This site on an SCP2 domain-containing protein from Bacillales posed a mixed chemical problem. Acidic and other polar side chains shared a helical surface with small hydrophobic spots, so an antibody Fv had to cover the greasy parts without stranding charges away from water. All structures and binding outcomes here were computed, and none was measured.

Target sequence: MGNPLNALSLDEIWAKIGQELEAKPEPIQDEHIRYEFIIDEKGEVTRWQLLLDKGRAEIFPGIAGEPACTLELSGKHFRKLLTGDLNSMAAFMTGKLKVFGNVGFALKLENLLKEYQFTG

Starting Fv: VH: QVQLQQSGAELVKPGASVKLSCTPSGFKSTYYIIQWVKQRPEQGLEWIGRIFLKFGVSKYDPKFQGKATITADTSSNTAYLQLSSLTSEDTAVYYCASSDPSISNFNAMAYWGQGTTVTVSS VL: DIEMTQSPSSLGVSVGEKVTMSCKSSQNILEDDEPEKKLAWYQQKPGQSPKLLIYWASNRYSGVPDRFTGTGSGTDFTLTISSVKAEDLAVYYCQQNYNGVFTFGAGTKLELK

Predicted structure:
Amino acid sequence: MGNPLNALSLDEIWAKIGQELEAKPEPIQDEHIRYEFIIDEKGEVTRWQLLLDKGRAEIFPGIAGEPACTLELSGKHFRKLLTGDLNSMAAFMTGKLKVFGNVGFALKLENLLKEYQFTG
Amino acid sequence: QVQLQQSGAELVKPGASVKLSCTPSGFKSTYYIIQWVKQRPEQGLEWIGRIFLKFGVSKYDPKFQGKATITADTSSNTAYLQLSSLTSEDTAVYYCASSDPSISNFNAMAYWGQGTTVTVSS
Amino acid sequence: DIEMTQSPSSLGVSVGEKVTMSCKSSQNILEDDEPEKKLAWYQQKPGQSPKLLIYWASNRYSGVPDRFTGTGSGTDFTLTISSVKAEDLAVYYCQQNYNGVFTFGAGTKLELK
């Protein structure tokens, strides 16, 4: 069984993230943070920002504000991060996941993502 | 109940532009797509492109690059299809459509508007 | 370059008859995708908007009668109507999605004899 997000383009994945965060705001009720993602999707690099603010989520294609944490990874690893199938420590140690800013926020994000089912 | 309400029929002259609208209602999420489909008289369906309403990010069939511009206005919750430099080949019914989140993410068009007829005549 | 080839282009049938129609996708961009999960079938009656019948190649959408069956995988897909009713007279389109770009087949027109 392959990763269920493999059938989706990157912008479709981001819409799915938005839908899930809207449907289940409880895990982000105490958040006040902007994340940035630099994603290499088969050679095309794009930026996305996720603002989590007291139970609300906003997704921005491109740069909309100063992030507290930036994650840089491939589209393949991004899909694995969302589905909980990424060994994040191994990816970080090998450079497949680069984190800029506070690494603690990246760990918090990973745990928060486990509260969601991005597979449908 | 989900509905996609489209703007009314257009009669326009060659060389002009037209802007069609599609207003969704009844969706549970603000993160959904609006897709545009062309159907010329007695012809099949042609996908023009799509937009994620919330993001304003659009994609197009390459055949419609330069002909079609898909935009959205989040304050009015409305998607638009603008067609430029109209010719008789643009005479068609234009549908908007969207997916049903309960069955799959974005792979199928479960909801369709009633269609907008555009007639280009000199 | 995804192309969707439907056959036959038209088909004359009698009420109660079993009918089968084909949809084939090109192979030039599907190597690591699940193409069956990206295929849908639509029905369009004269003067009406299209209606979704089948998604993910074989799943009937809500309210679609069980006489409609989608099958297939890879690049070859089939829509079957086990016992045609007069209300099934329509054009049937297949549609595939690759990386957010959608492609329709040319359609199969179902007519009563």

Numbering is sequential along each chain. Antibody residues are marked heavy or light, and the rest belong to the target. Each step was compared with the baseline, meaning the best design up to then.

## Step 1: Light 34, 36 and 99

Introducing light Glu34Asp, Glu36Ile and Asn99Asp gave no real shift in predicted binding. Light Asp34 settled against target Asn6 and Ala7, and light Ile36 also reached Ala7, but heavy Arg50 lost its hydrogen bond to Ser9. Gains and losses may have cancelled, and the baseline stayed.

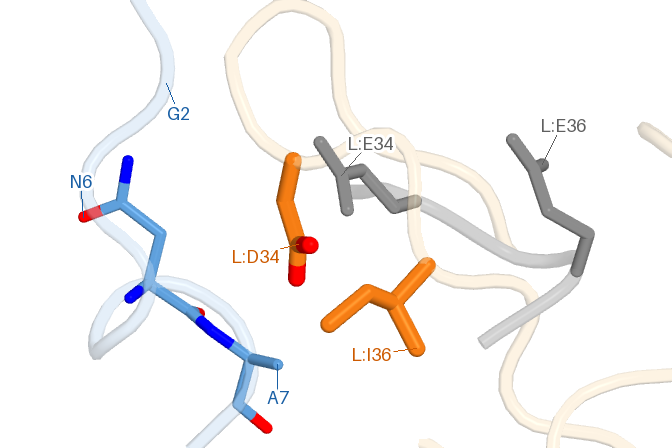
Light Glu34Asp and Glu36Ile near target Gly2, Asn6 and Ala7, with old side chains gray, new ones orange and target residues blue. Only one of the repeated predictions is pictured each time, with dashes for its possible hydrogen bonds; a bond that most other predictions lack is treated as absent in the text.

## Step 2: Heavy 52, 55 and 105

Heavy Phe52Lys, Phe55Gln and Asn105Val — predicted call: far worse. Heavy Phe52 had covered target Asp11, Glu12 and Ala15, and heavy Phe55 a hydrophobic patch including Trp48, Ile59 and Pro61. Polar replacements plausibly spoiled that packing, although the variant could not be placed reliably.

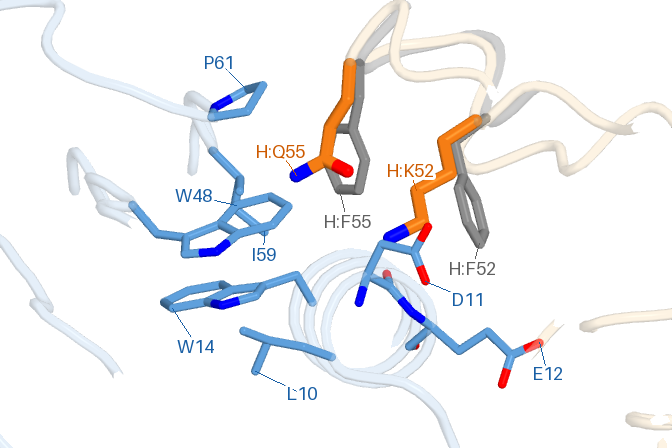
Heavy Phe55Gln and Phe52Lys overlaid on the earlier pose, near target Asp11, Trp48 and Ile59.

## Step 3: Light 31, 34 and 99

Predicted affinity for the light Glu31Tyr, Glu34Asp and Asn99Asp variant went up, and it became the baseline. Light Tyr31 lay against target Lys42, where the glutamate had made no lasting contact. Light Asp34 had no steady partner, and light Asp99 sat near the like-charged Glu41. Both aspartates had appeared in step 1, which pointed toward the tyrosine without isolating it.

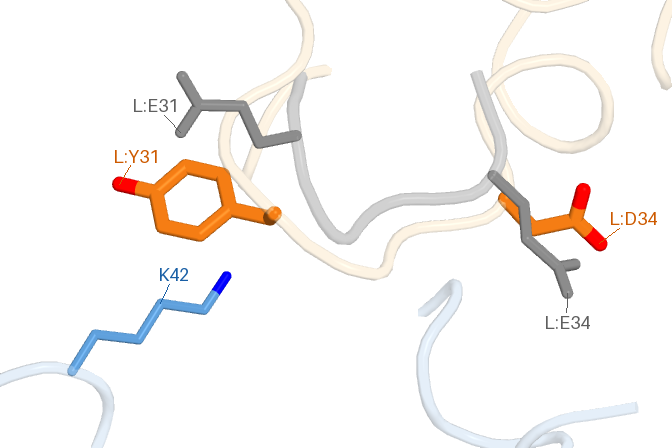
Light Glu31Tyr and Glu34Asp with target Lys42, the old binder overlaid on the new pose.

## Step 4: Heavy 33 and 57

Introducing heavy Ile33Phe and Val57Lys brought a large improvement in predicted binding, and both were kept. Heavy Phe33 reached target Asp11, Glu12 and Ala15, which the isoleucine had not engaged. Heavy Lys57 retained the valine's Pro61 contact and replaced heavy Arg50 as the salt-bridge partner of Asp11. The pose also shifted, letting heavy Ser104 hydrogen-bond to Lys16, so packing, charge pairing and repositioning could all have contributed.

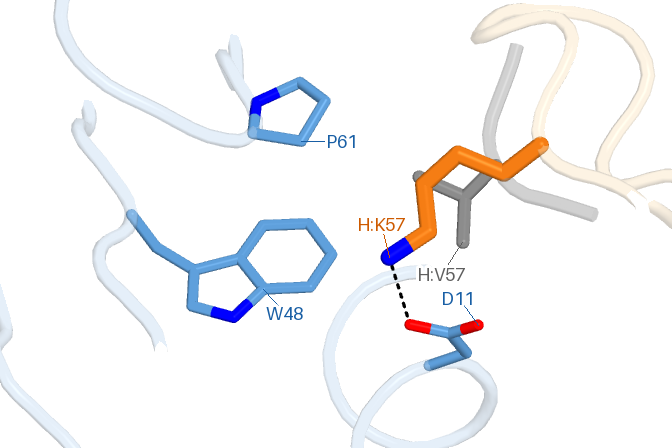
Heavy Val57Lys beside target Asp11, Trp48 and Pro61.

## Step 5: Heavy 33 and 52

Heavy Phe33Asn and Phe52Met — computed call: far worse. Heavy Asn33 only grazed target Glu12, while heavy Met52 touched Glu12 and Ala15 instead of Asp11 and Ala15. Removing two rings probably left the helix poorly covered.

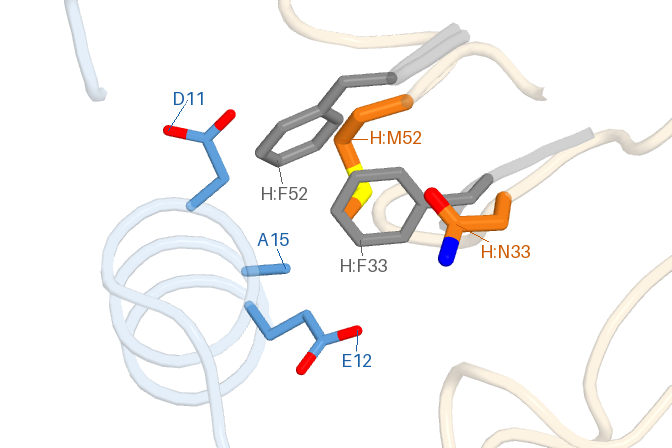
Heavy Phe52Met and Phe33Asn with target Asp11, Glu12 and Ala15.

## Step 6: Heavy 52, 57 and 104

Predicted affinity for heavy Phe52Ile, Lys57Leu and Ser104Gly fell sharply. Heavy Ile52 lost target Ala15, and heavy Gly104 lost the Lys16 hydrogen bond. Heavy Leu57 rested on Trp48 and Pro61 but could not pair with Asp11. Heavy Arg50 resumed that salt bridge, apparently without making up the losses.

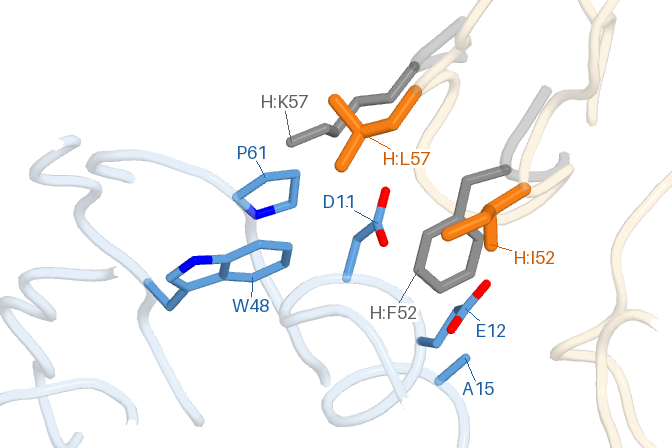
Heavy Lys57Leu and Phe52Ile near target Asp11, Ala15, Trp48 and Pro61.

## Step 7: Heavy 30 and 57, light 33

With heavy Thr30Asp and Lys57Pro plus light Asp33Ser came a steep decline in predicted binding. No trustworthy pose emerged. Judging from the old contacts, the proline removed the salt bridge to target Asp11, and heavy Asp30 put an acid where threonine had hydrogen-bonded to Glu22.

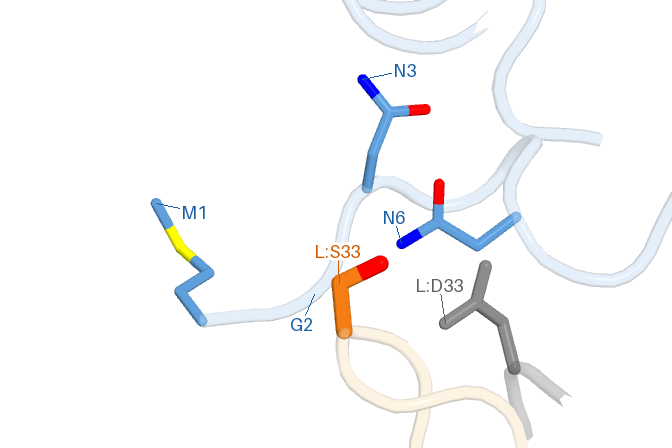
Light Asp33Ser overlaid on the earlier pose, near target Asn3 and Asn6.

## Step 8: Heavy 101, 104 and 107

Heavy Pro101Ser, Ser104Asn and Asn107Ser — modelled call: better. All three were carried forward. Heavy Asn104 kept the hydrogen bond to target Lys16, and its longer amide side chain added one to the Thr119 backbone. That was a plausible source of the gain, since the other two positions made little or no contact before or after.

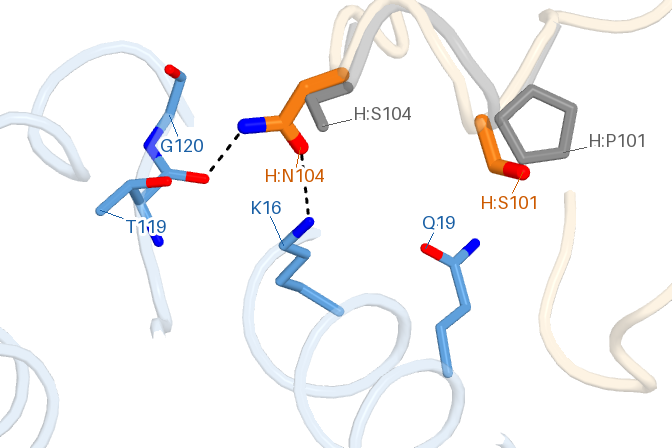
Heavy Ser104Asn and Pro101Ser with target Lys16, Gln19, Thr119 and Gly120.

## Step 9: Heavy 30 and 33

Predicted affinity for the heavy Thr30Asn and Phe33His variant went down. Heavy Asn30 preserved the hydrogen bonds to target Glu22, but heavy His33 lost the phenylalanine's packing, and the neighbouring salt bridges rearranged. A smaller, more polar ring seemed a poor substitute.

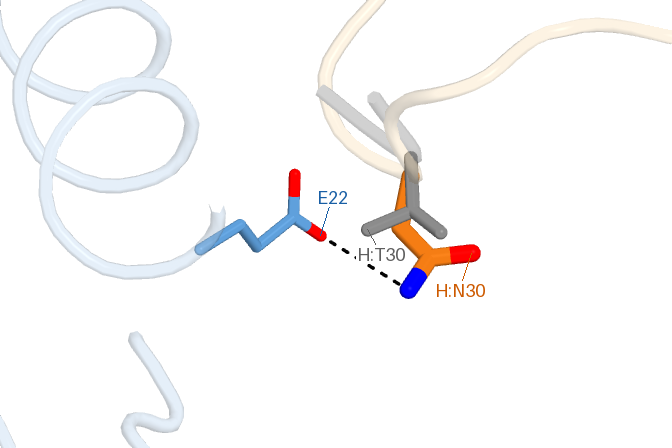
Heavy Thr30Asn beside target Glu22.

## Step 10: Heavy 52, 101 and 104

Introducing heavy Phe52Tyr, Ser101Gln and Asn104Gly produced a large decline in computed binding. Heavy Tyr52 kept its packing and added a hydrogen bond to the target Ala15 backbone, while heavy Gln101 remained peripheral. Heavy Gly104 gave up the bonds to Lys16 and Thr119, the most visible cost.

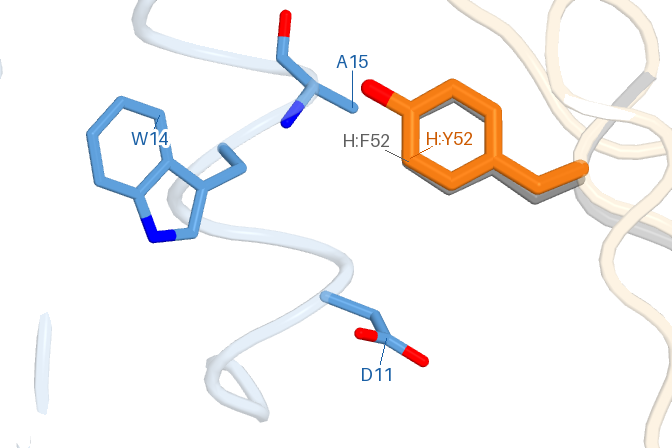
Heavy Phe52Tyr with target Asp11, Trp14 and Ala15.

## Step 11: Light 33 and 38

Light Asp33Arg and Lys38Val — predicted call: better, making a new baseline. The aspartate had only brushed target Asn6, whereas light Arg33 lay along Asn6 and Ala7 and hydrogen-bonded to the Asn6 and Leu8 backbone. Its reach and donor groups may have outweighed the nearby positive charges of Lys42 and Arg79. Light Val38 largely withdrew from Ala7, and light Lys37 gained a bond to the Pro4 backbone.

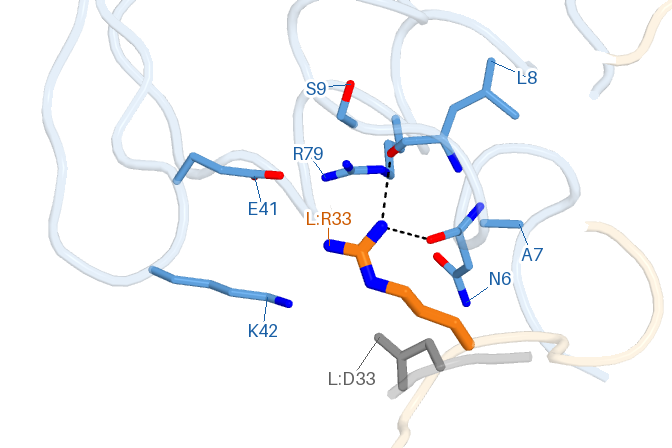
Light Asp33Arg near target Asn6, Ala7, Leu8, Lys42 and Arg79.

## Step 12: Heavy 52, light 37

Expected affinity for heavy Phe52Tyr with light Lys37Trp dropped a long way. Light Trp37 traded the hydrogen bond to target Pro4 for packing against Met1 and Pro4. Heavy Tyr52 again bonded to the Ala15 backbone, while heavy Asn104 lost a bond to Thr119. These modest changes did not fully explain the drop.

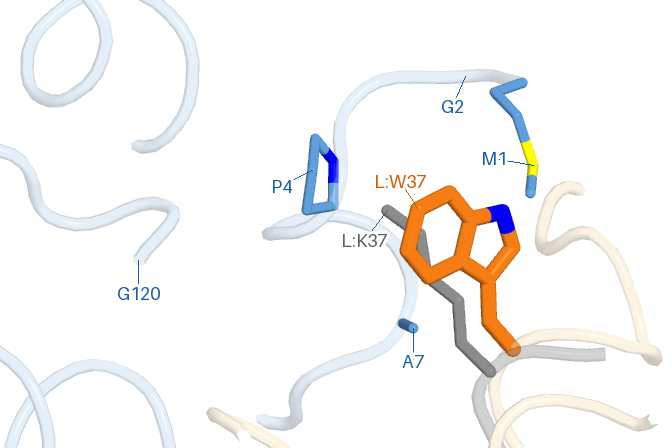
Light Lys37Trp with target Met1, Pro4 and Ala7.

## Step 13: Heavy 106, light 29 and 33

Introducing heavy Phe106Lys with light Ile29Leu and Arg33Asp gave much weaker predicted binding. Heavy Phe106 had spanned target Leu8, Glu12, Ala15, Lys16 and Gln19, but the lysine only touched Glu12 and hydrogen-bonded to Gln19. Light Asp33 lost the arginine's contacts, and light Leu29 stayed off the interface. Two anchors were probably weakened at once.

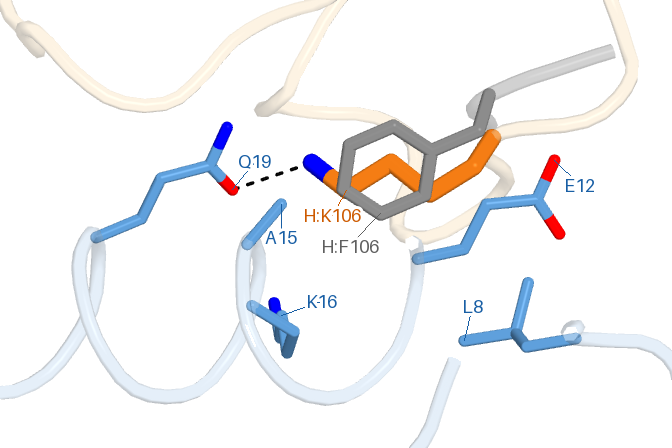
Heavy Phe106Lys with target Leu8, Glu12, Ala15, Lys16 and Gln19.

## Step 14: Heavy 52 and 101

Heavy Phe52Leu and Ser101Gly — computed call: far worse. Heavy Leu52 held target Ala15 but lost Asp11. Heavy Gly101 hardly met the target, yet may have loosened its loop, since heavy Asn104 lost hydrogen bonds to Lys16 and Thr119.

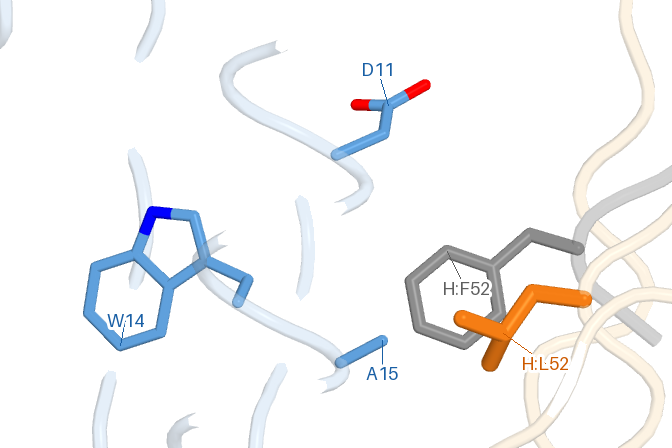
Heavy Phe52Leu near target Asp11, Trp14 and Ala15.

## Step 15: Heavy 106, light 32 and 102

Predicted affinity for heavy Phe106Glu with light Asp32Glu and Phe102Tyr fell steeply. Each gained a hydrogen bond, to target Gln19, Asn6 and Glu12 respectively, but heavy Glu106 kept only the Lys16 part of the ring's packing. Since either charge at heavy 106 accompanied a large decline, lost nonpolar coverage was a likely cause.

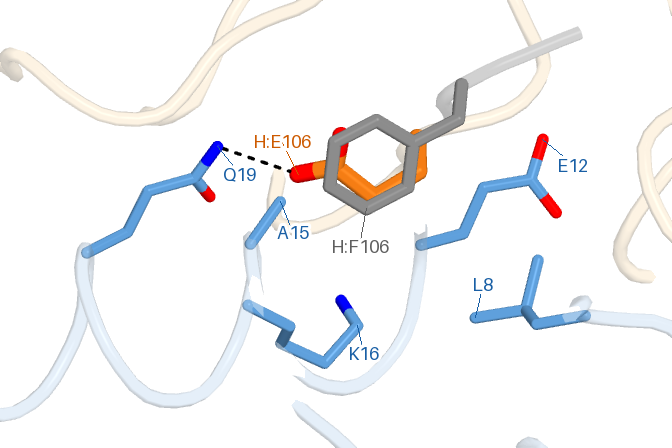
Heavy Phe106Glu with target Leu8, Glu12, Ala15, Lys16 and Gln19.

## Step 16: Light 33 and 37

Introducing light Arg33Leu and Lys37Glu led to a decline in modelled binding. Light Leu33 kept only target Ala7, and light Glu37 scarcely reached it. Neither side chain could donate a hydrogen bond, which probably explained the lost bonds to the Pro4, Asn6 and Leu8 backbone.

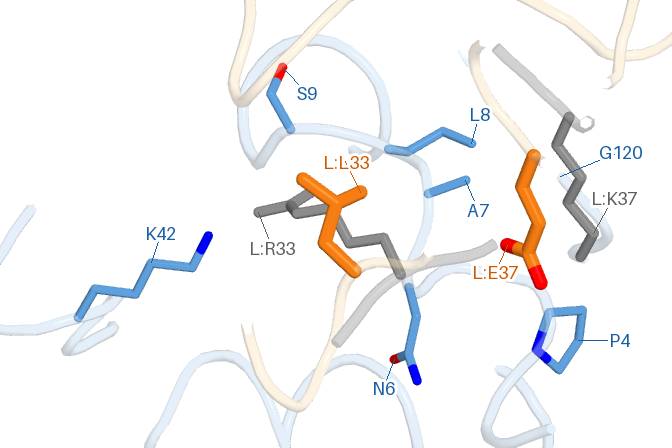
Light Arg33Leu and Lys37Glu near target Pro4, Asn6, Ala7 and Leu8.

## The final design and what the target wanted

The step 11 design was the best overall, with a confident modelled interface and far better predicted binding than the start. It carried heavy Ile33Phe, Val57Lys, Pro101Ser, Ser104Asn and Asn107Ser, plus light Glu31Tyr, Asp33Arg, Glu34Asp, Lys38Val and Asn99Asp.

Final Fv: VH: QVQLQQSGAELVKPGASVKLSCTPSGFKSTYYFIQWVKQRPEQGLEWIGRIFLKFGKSKYDPKFQGKATITADTSSNTAYLQLSSLTSEDTAVYYCASSDSSINNFSAMAYWGQGTTVTVSS VL: DIEMTQSPSSLGVSVGEKVTMSCKSSQNILYDRDPEKVLAWYQQKPGQSPKLLIYWASNRYSGVPDRFTGTGSGTDFTLTISSVKAEDLAVYYCQQNYDGVFTFGAGTKLELK

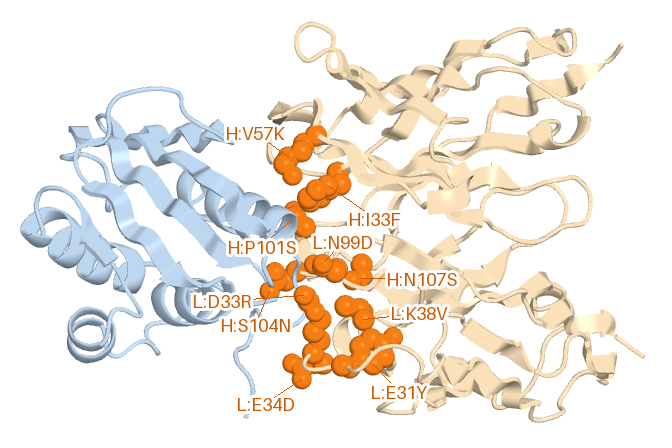
The final complex, target pale blue and binder pale orange, with side chains that differ from the start as orange spheres.

The predictions favored phenylalanines at heavy 33, 52 and 106 around target Ala15, with heavy Tyr31 alongside and heavy Phe55 on Trp48, Ile59 and Pro61. Around this aromatic core they favored matched polar partners: heavy Lys57 and Arg50 for target Asp11 and Glu12, heavy Ser29 and Thr30 for target Glu22, and heavy Asn104 for target Lys16 and Thr119. Long hydrogen-bond donors at light 33 and 37 suited the target's N-terminal backbone.

The changes to avoid, on these predictions, were replacing the core phenylalanines (even with tyrosine at heavy 52), removing the charge at heavy 57, and putting glycine at heavy 101 or 104. Each was tested only alongside other mutations, so the individual costs remained uncertain, but added hydrogen bonds never rescued a variant that had lost a core ring.